The target is DUF3310 domain-containing protein.

Target sequence: MEYKYNEKENLDDILEYVNKTYSQHYSKNKYQATEFIIDGGHGIGFTLGNILKYTQRYGHKNGHNRADLMKVIHYALIALHVHDLNAEAHSKK

Starting minibinder: SLQLLIEFLMGFIVDFDPDDVDSVRDFMRSVKKLLGVSNKEFRRALKEVGRIFRNNGFLDDEIEMAIELFMEKLDEE

Backbone model:
């Protein structure tokens, strides 16, 4: 498959980025709060709020920072997961 | 709605970057416009976020600092 926008390499980069977030010293409090928010059914607002935050930051605080785009994509991946959980819950009713 | 505002704030505050204070003002302005909420409603949501985090054992120094920064920026508007 030939990809016009370098999607394969960018997806590989995104997976590497996500893997690094699991291996870094992540605050226990942040991790627990994130799980609480998502498990409590607040994951859509949590993820969409962060997408907005990093969209606004791109091109401003640190210029056209690739890391801000990586943050946007990471939260979009989490939002997909939350969306699918919600859709699964509705279809089983 | 107030619930969506609370969720947006929880997201920003949990992943708060203390080296990026300017994002607080930009986010506040955008969310107020997007959701059509007043400063009074925004303050109510911030207090509720603080209460939720405190009651569930998540309130730490960085989260307190983020909430205080939002309150400060609201007072400047």
């Amino acid at each position: 498959m030939e990809y016009k926008y370098n999607e394969k390499e960018n997806l590989d980069d995104i997976l590497e980025y996500v893997n690094k977030t699991y291996s870094q010293h992540y605050s226990k409090n942040k991790y627990q709060a994130t799980e609480f928010i998502i498990d409590g059914g607040h994951g859509i607002g949590f993820t969409l709020g962060n997408i907005l935050k990093y969209t606004q930051r791109y091109g401003h605080k640190n210029g056209h920072n690739r890391a801000d785009l990586m943050k946007v994509i990471h939260y979009a991946l989490i939002a997909l997961h939350v969306h699918d959980l919600n859709a699964e819950a509705h279809s089983k009713k | 709605s107030l619930q969506l505002l609370i969720e947006f704030l929880m997201g920003f505050i949990v992943d708060f970057d203390p080296d990026d204070v300017d994002s607080v003002r930009d986010f506040m302005r955008s969310v107020k416009k997007l959701l059509g909420v007043s400063n009074k409603e925004f303050r109510r949501a911030l207090k509720e976020v603080g209460r939720i985090f405190r009651n569930n054992g998540f309130l730490d120094d960085e989260i307190e600092m983020a909430i205080e920064l939002f309150m400060e920026k609201l007072d400047e508007e």

Nothing here has been tested at the bench: the structures and all effects on binding are a model's predictions.

## Positions 22 and 58

What happens when the binder has glutamate in place of Asp22 and leucine in place of Phe58? Predicted binding is essentially unchanged, so the starting design remains the incumbent. Position 22, in helix 2, has no steady contact either way. In the loop, Leu58 lies against target Gln32, Ala33 and Phe36 just as the phenylalanine does, suggesting that an aromatic ring is optional here.

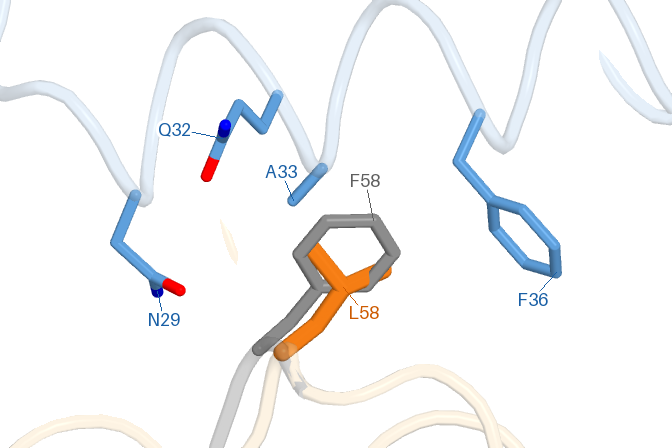
Leucine in place of binder Phe58 near target Asn29, Gln32, Ala33 and Phe36, with the old side chain gray, the new one orange and target residues blue. Each close-up shows one of several predicted models, with close polar atoms joined by dashes; a bond that most other predictions lack is treated as absent in the text.

## Positions 3, 8, 12 and 26

How about leucine in place of Gln3, threonine for Phe8, glutamine for Phe12 and asparagine for Asp26? The predicted effect is strongly negative, and the model cannot place the variant reliably. In the incumbent's helix 1, Phe8 covers target Gly45, Leu48 and Gly49, while Phe12 rests on target Lys53. Losing both rings plausibly strips away much of the nonpolar interface, though Gln3 and Asp26 also make hydrogen bonds.

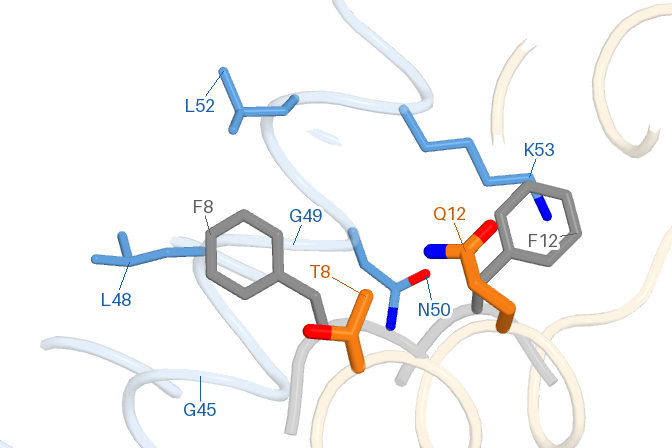
Threonine and glutamine in place of binder Phe8 and Phe12, near target Gly45, Leu48, Gly49 and Lys53.

## Positions 19 and 53

What comes of glutamate in place of Asp19 and leucine in place of Phe53? The variant is level with the incumbent by the score. Glu19 gains a backbone hydrogen bond to target Lys61, while Leu53, in helix 3, loses touch with target Ile37. The changes may cancel, or both may be minor.

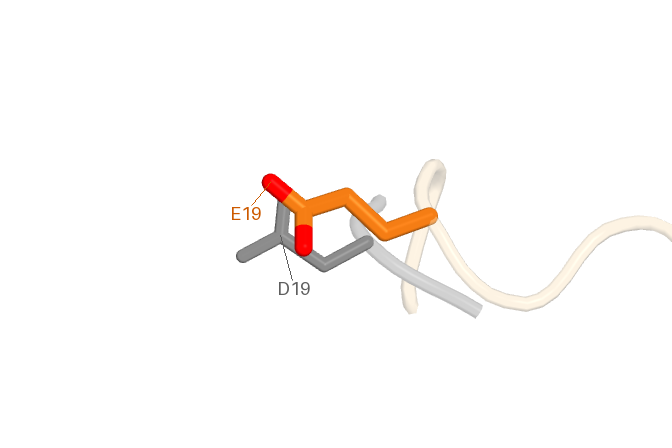
Glutamate in place of binder Asp19, with no target residue close enough to draw.

## Positions 11 and 26

What about leucine in place of Gly11 and histidine in place of Asp26? This is a far poorer predicted binder, with no trustworthy docking. Gly11, in helix 1, comes close enough for its backbone to hydrogen-bond with target Asn50. A leucine probably lacks room there, although the histidine may contribute.

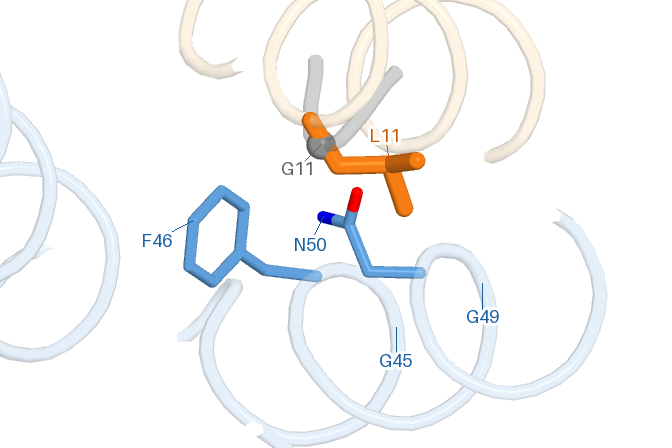
Leucine in place of binder Gly11, near target Gly45, Phe46, Gly49 and Asn50.

## Positions 10, 12, 26 and 58

How does the binder fare with alanine in place of Met10, tyrosine for Phe12, glutamate for Asp26 and isoleucine for Phe58? It is inferior by the score. Tyr12 still rests on target Lys53, but Ala10 only grazes target Ile37, and Glu26 loses the backbone hydrogen bond to target Gln56. Ile58 keeps only target Ala33, so its branching near the backbone may suit this spot less well than leucine's shape.

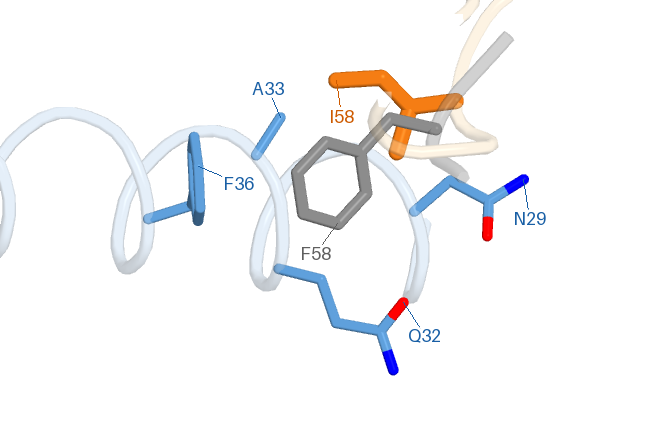
Isoleucine in place of binder Phe58, near target Asn29, Gln32, Ala33 and Phe36.

## Positions 4 and 56

What follows from glutamine in place of Leu4 and leucine in place of Asn56? The predicted effect is sharply negative. Leu4 hardly touches the target to begin with, and Leu56, in helix 3, still meets target Phe36. Binder Ile52 loses that ring and binder Phe58 its hydrogen bond to target Asn29, but the contacts do not fully explain so large a drop.

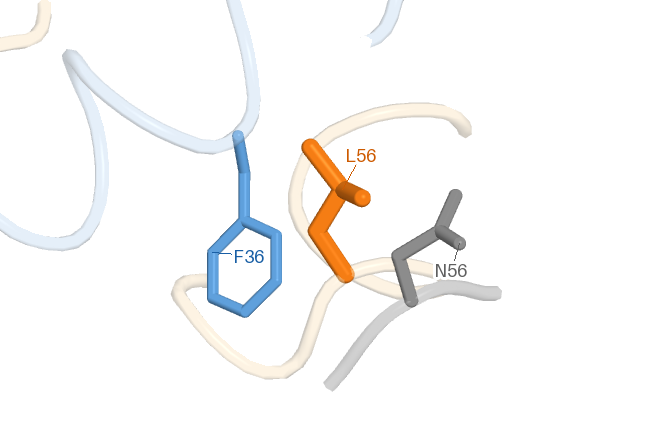
Leucine in place of binder Asn56, beside target Phe36.

## Positions 14 and 15

And alanine in place of Val14, with phenylalanine in place of Asp15? The variant is far inferior by the score. In helix 1, Ala14 gives up valine's packing against target Lys30 and Ala33. In the loop, Phe15 trades salt bridges to target Lys30 and Lys71 for contact with target Lys30 and Phe46. Lost packing at 14 and a bulky ring among lysines are both plausible causes.

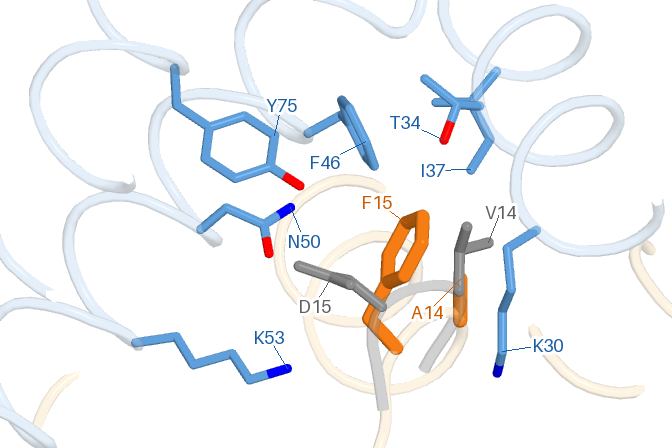
Alanine and phenylalanine in place of binder Val14 and Asp15, near target Lys30, Phe46 and Lys53.

## Positions 23 and 52

What do asparagine in place of Ser23 and phenylalanine in place of Ile52 do? The predicted effect is positive, and this variant becomes the incumbent. Asn23, in helix 2, hydrogen-bonds to target His60. From helix 3, Phe52 reaches target Ile37 as well as Phe36, so the larger side chain seems to cover this hydrophobic patch more fully. Either mutation could account for the gain.

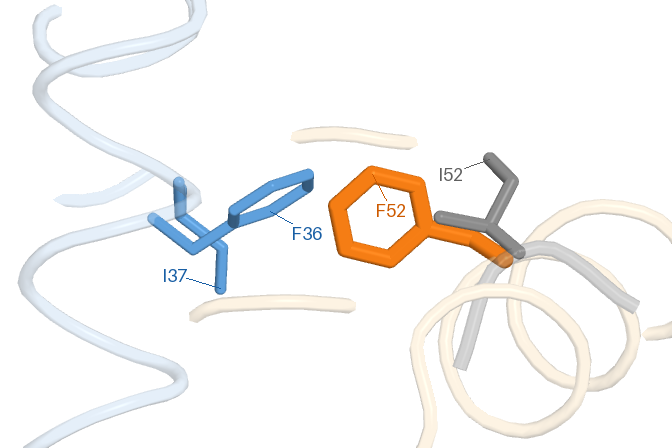
Phenylalanine in place of binder Ile52, beside target Phe36 and Ile37.

## Positions 7, 12, 31 and 58

What if histidine goes in place of Glu7, aspartate replaces Phe12, serine Val31 and tyrosine Phe58? The result is a much poorer predicted binder. His7 keeps a hydrogen bond to target His42, and Asp12 forms a salt bridge with target Lys53. However, the binder shifts, its Phe8 leaves target Gly45 and Leu48, and Tyr58 loses target Asn29 and Ala33. The new charge pair apparently cannot repay the disturbed packing.

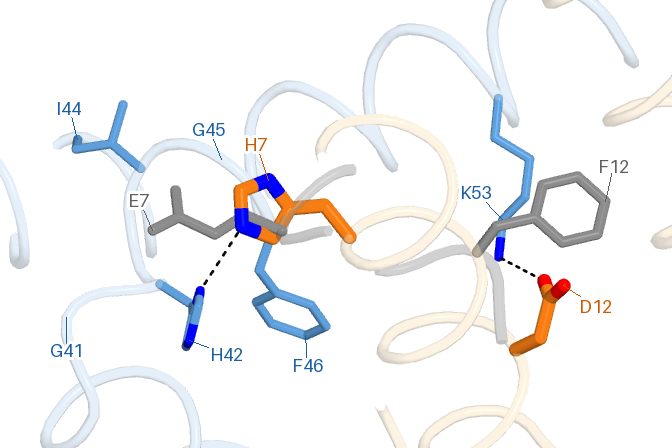
Histidine and aspartate in place of binder Glu7 and Phe12, near target His42, Gly45, Phe46 and Lys53.

## Positions 7, 11, 53 and 58

How about phenylalanine in place of Glu7, aspartate for Gly11, and leucine for both Phe53 and Phe58? The predicted effect is heavily negative, with no dependable placement on the target. Each leucine has appeared in a neutral variant, so suspicion falls on helix 1. Phenylalanine cannot make Glu7's hydrogen bonds to target His42 and Gly45, and aspartate would push a charge into the tight space at 11.

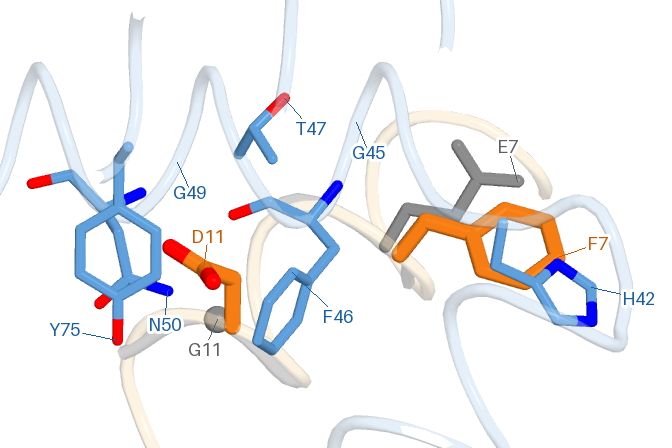
Phenylalanine and aspartate in place of binder Glu7 and Gly11, laid onto the earlier design's pose near target His42, Gly45, Gly49 and Asn50.

## Positions 15 and 18

What is the effect of asparagine in place of Asp15 and glutamate in place of Pro18? The variant is superior by the score and takes over as incumbent. Asn15 gives up the salt bridges to target Lys30 and Lys71, while target Lys30 finds new partners in binder Asp60 and the backbone of binder Val14. Position 18, in helix 2, has no steady contact before or after. The contacts leave the gain unexplained, but a charge at 15 appears dispensable.

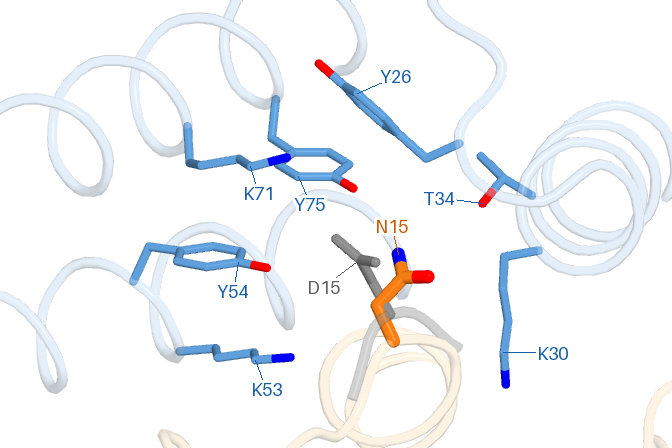
Asparagine in place of binder Asp15, near target Lys30, Thr34, Lys53, Lys71 and Tyr75.

## Positions 2 and 62

Does anything change with isoleucine in place of Leu2 and aspartate in place of Glu62? The predicted effect is negligible. These conservative mutations sit in helices 1 and 4, and neither position holds a contact with the target.

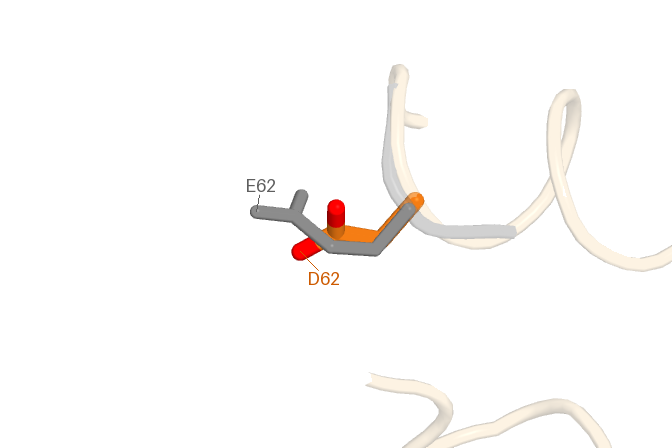
Aspartate in place of binder Glu62, with no target residue near enough to show.

## Positions 8, 16, 26 and 27

What about tryptophan in place of Phe8, isoleucine for Phe16, glutamate for Asp26 and tyrosine for Phe27? This is a poorer predicted binder. Trp8 adds contact with target Leu52, and Tyr27 hydrogen-bonds to the backbone of target Gly49. Yet positions 26 and 27, in helix 2, both lose backbone hydrogen bonds to target Gln56, and target Lys30 loses its new partners. Those losses may outweigh the additions.

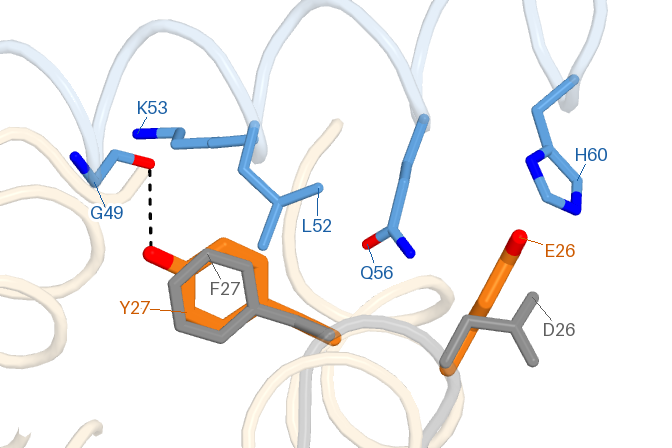
Glutamate and tyrosine in place of binder Asp26 and Phe27, near target Gly49, Leu52, Lys53 and Gln56.

## Positions 10 and 54

How do leucine in place of Met10 and lysine in place of Arg54 fare? The score hardly moves, and the incumbent stays. Leu10 presses on target Ile37 as methionine does, suggesting that either hydrophobic side chain will serve. Position 54, in helix 3, makes no lasting contact.

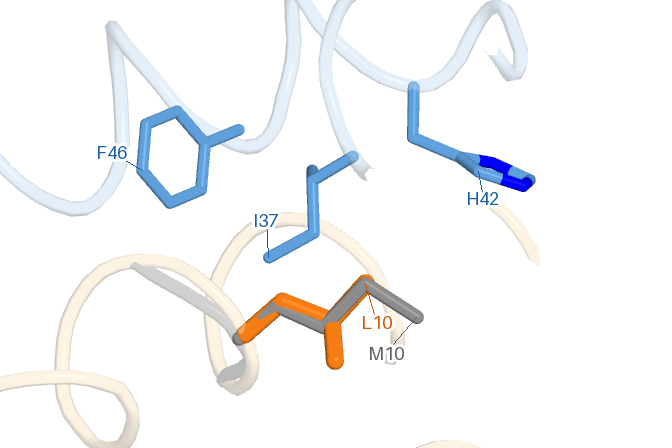
Leucine in place of binder Met10, near target Ile37, His42 and Phe46.

## Positions 11 and 56

What happens with glutamine in place of Gly11 and valine in place of Asn56? The variant is greatly inferior by the score, and its position on the target is uncertain. Crowding beside target Asn50 is again a likely cause. Valine could also hurt, since Asn56 lies against target Phe36 and its earlier replacement accompanied a large drop.

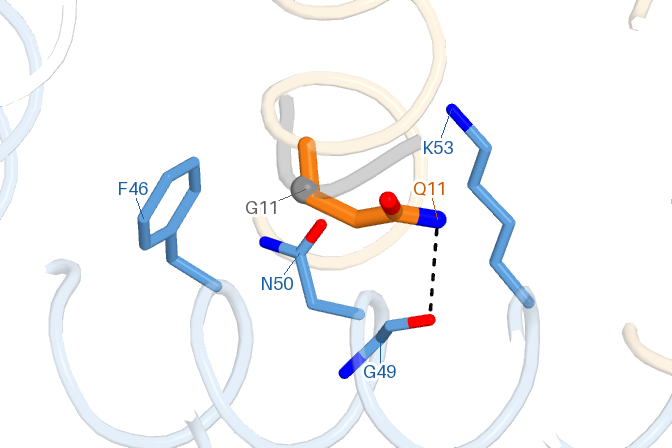
Glutamine in place of binder Gly11, near target Phe46, Gly49, Asn50 and Lys53.

## Positions 22 and 52

And lysine in place of Asp22, with leucine in place of Phe52? The predicted effect is negative. Leu52 holds neither target Phe36 nor Ile37, which fits the idea that this patch suits a large ring. Lys22 also brings a positive charge against target Lys61, so the blame may be shared.

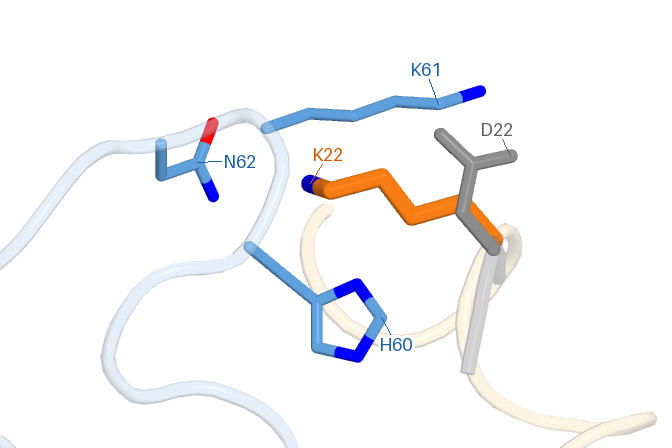
Lysine in place of binder Asp22, near target His60, Lys61 and Asn62.

## Positions 5, 14, 21 and 54

What comes of valine in place of Leu5, leucine for Val14, isoleucine for Val21 and lysine for Arg54? The variant is a better predicted binder and becomes the incumbent. Leu14 keeps valine's contact with target Phe46 and adds packing on target Lys30, Ala33 and Thr34. The other three positions make no steady contact, so the longer side chain at 14 is the likeliest contributor, though it is not tested alone.

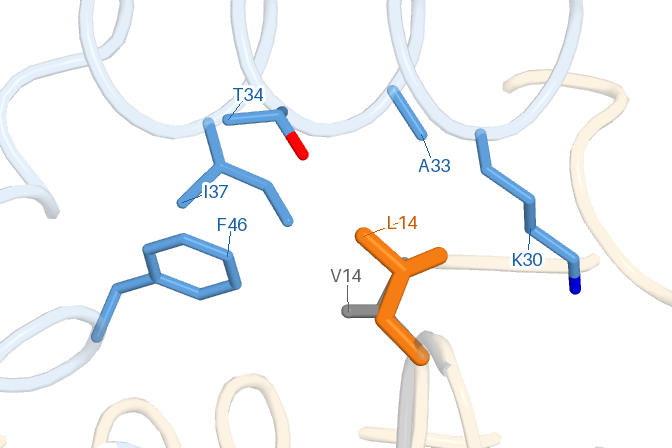
Leucine in place of binder Val14, among target Lys30, Ala33, Thr34, Ile37 and Phe46.

## Positions 11 and 58

How about asparagine in place of Gly11 and isoleucine in place of Phe58? By the score, this is far inferior. Asn11 touches target Phe46 and hydrogen-bonds to target Asn50, but binder Phe27 loses target Gly49, as though the added bulk wedges the surfaces apart. Ile58 again keeps only target Ala33.

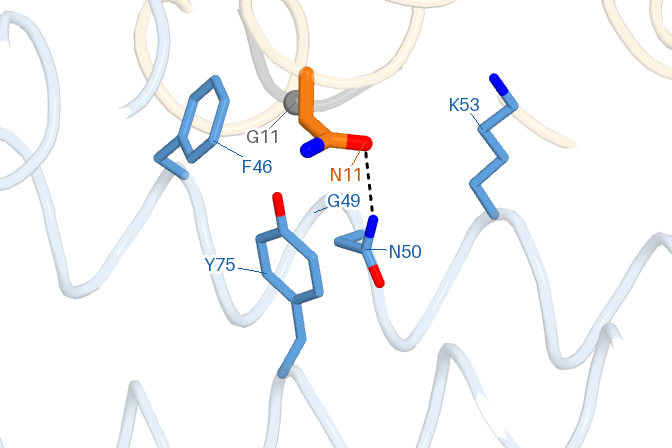
Asparagine in place of binder Gly11, near target Phe46, Gly49, Asn50 and Lys53.

## Positions 16 and 27

What do tyrosine in place of Phe16 and leucine in place of Phe27 do? They yield a poorer predicted binder. Position 16, in the loop, only brushes target Lys53 either way. Leu27 keeps target Leu52 and Lys53 but loses target Gly49 and Gln56, and binder residues 11, 12 and 14 lose backbone hydrogen bonds. Leucine may be too small to fill the ring's space.

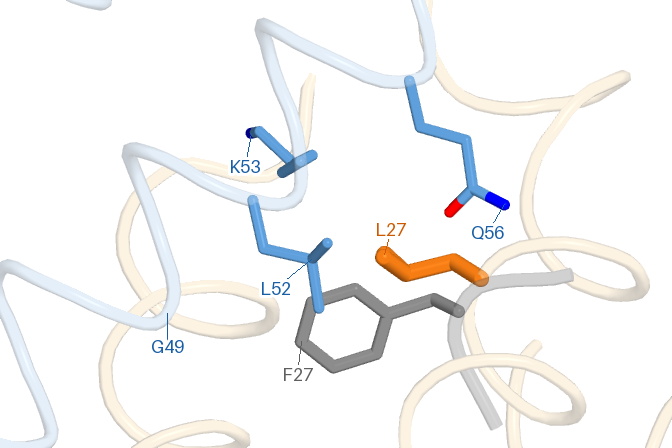
Leucine in place of binder Phe27, near target Gly49, Leu52, Lys53 and Gln56.

## The resulting design

The best design is a far better predicted binder than the start, with a confidently modelled interface. It carries forward Val5, Leu14, Asn15, Glu18, Ile21, Asn23, Phe52 and Lys54.

Final sequence: SLQLVIEFLMGFILNFDEDDIDNVRDFMRSVKKLLGVSNKEFRRALKEVGRFFKNNGFLDDEIEMAIELFMEKLDEE

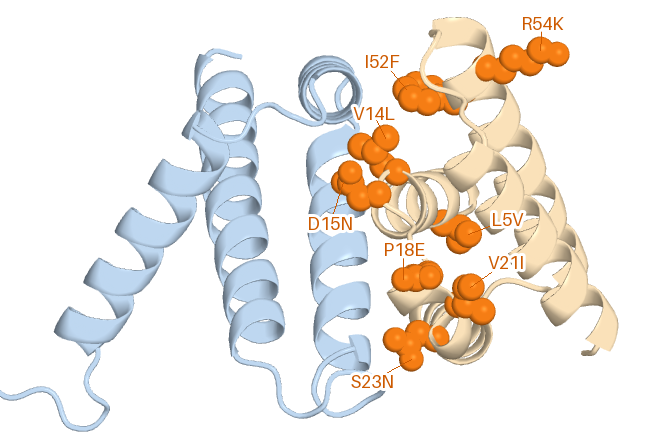
The final complex, with the target pale blue, the binder pale orange and side chains that differ from the start as orange spheres.

## What the predictions favor

Most mutations come in groups, so these preferences are inferences. The predictions favor a close fit against the target helix bearing Gly45 and Gly49, with glycine at binder position 11 and phenylalanines at 8, 12 and 27. Every variant with a side chain at 11 is a far poorer predicted binder.

On the target surface around Ala33, Phe36 and Ile37, they favor substantial hydrophobic side chains from the binder: leucine at 14, phenylalanine at 52, methionine or leucine at 10, and phenylalanine or leucine at 58. Binder Asn56 is best kept.

Around the edges, the favored design pairs Gln3 and Glu7 with target His42, and Asp26 and Ser30 with target Gln56. Its aspartates at 17, 19, 20 and 60 meet the target's lysines and Arg57, while neutral asparagine serves at 15.

Beyond bulk at 11, the predictions argue against shrinking binder positions 14, 27 or 52, putting isoleucine at 58, or trading the rings at 8 and 12 for small polar groups, even when a new salt bridge results.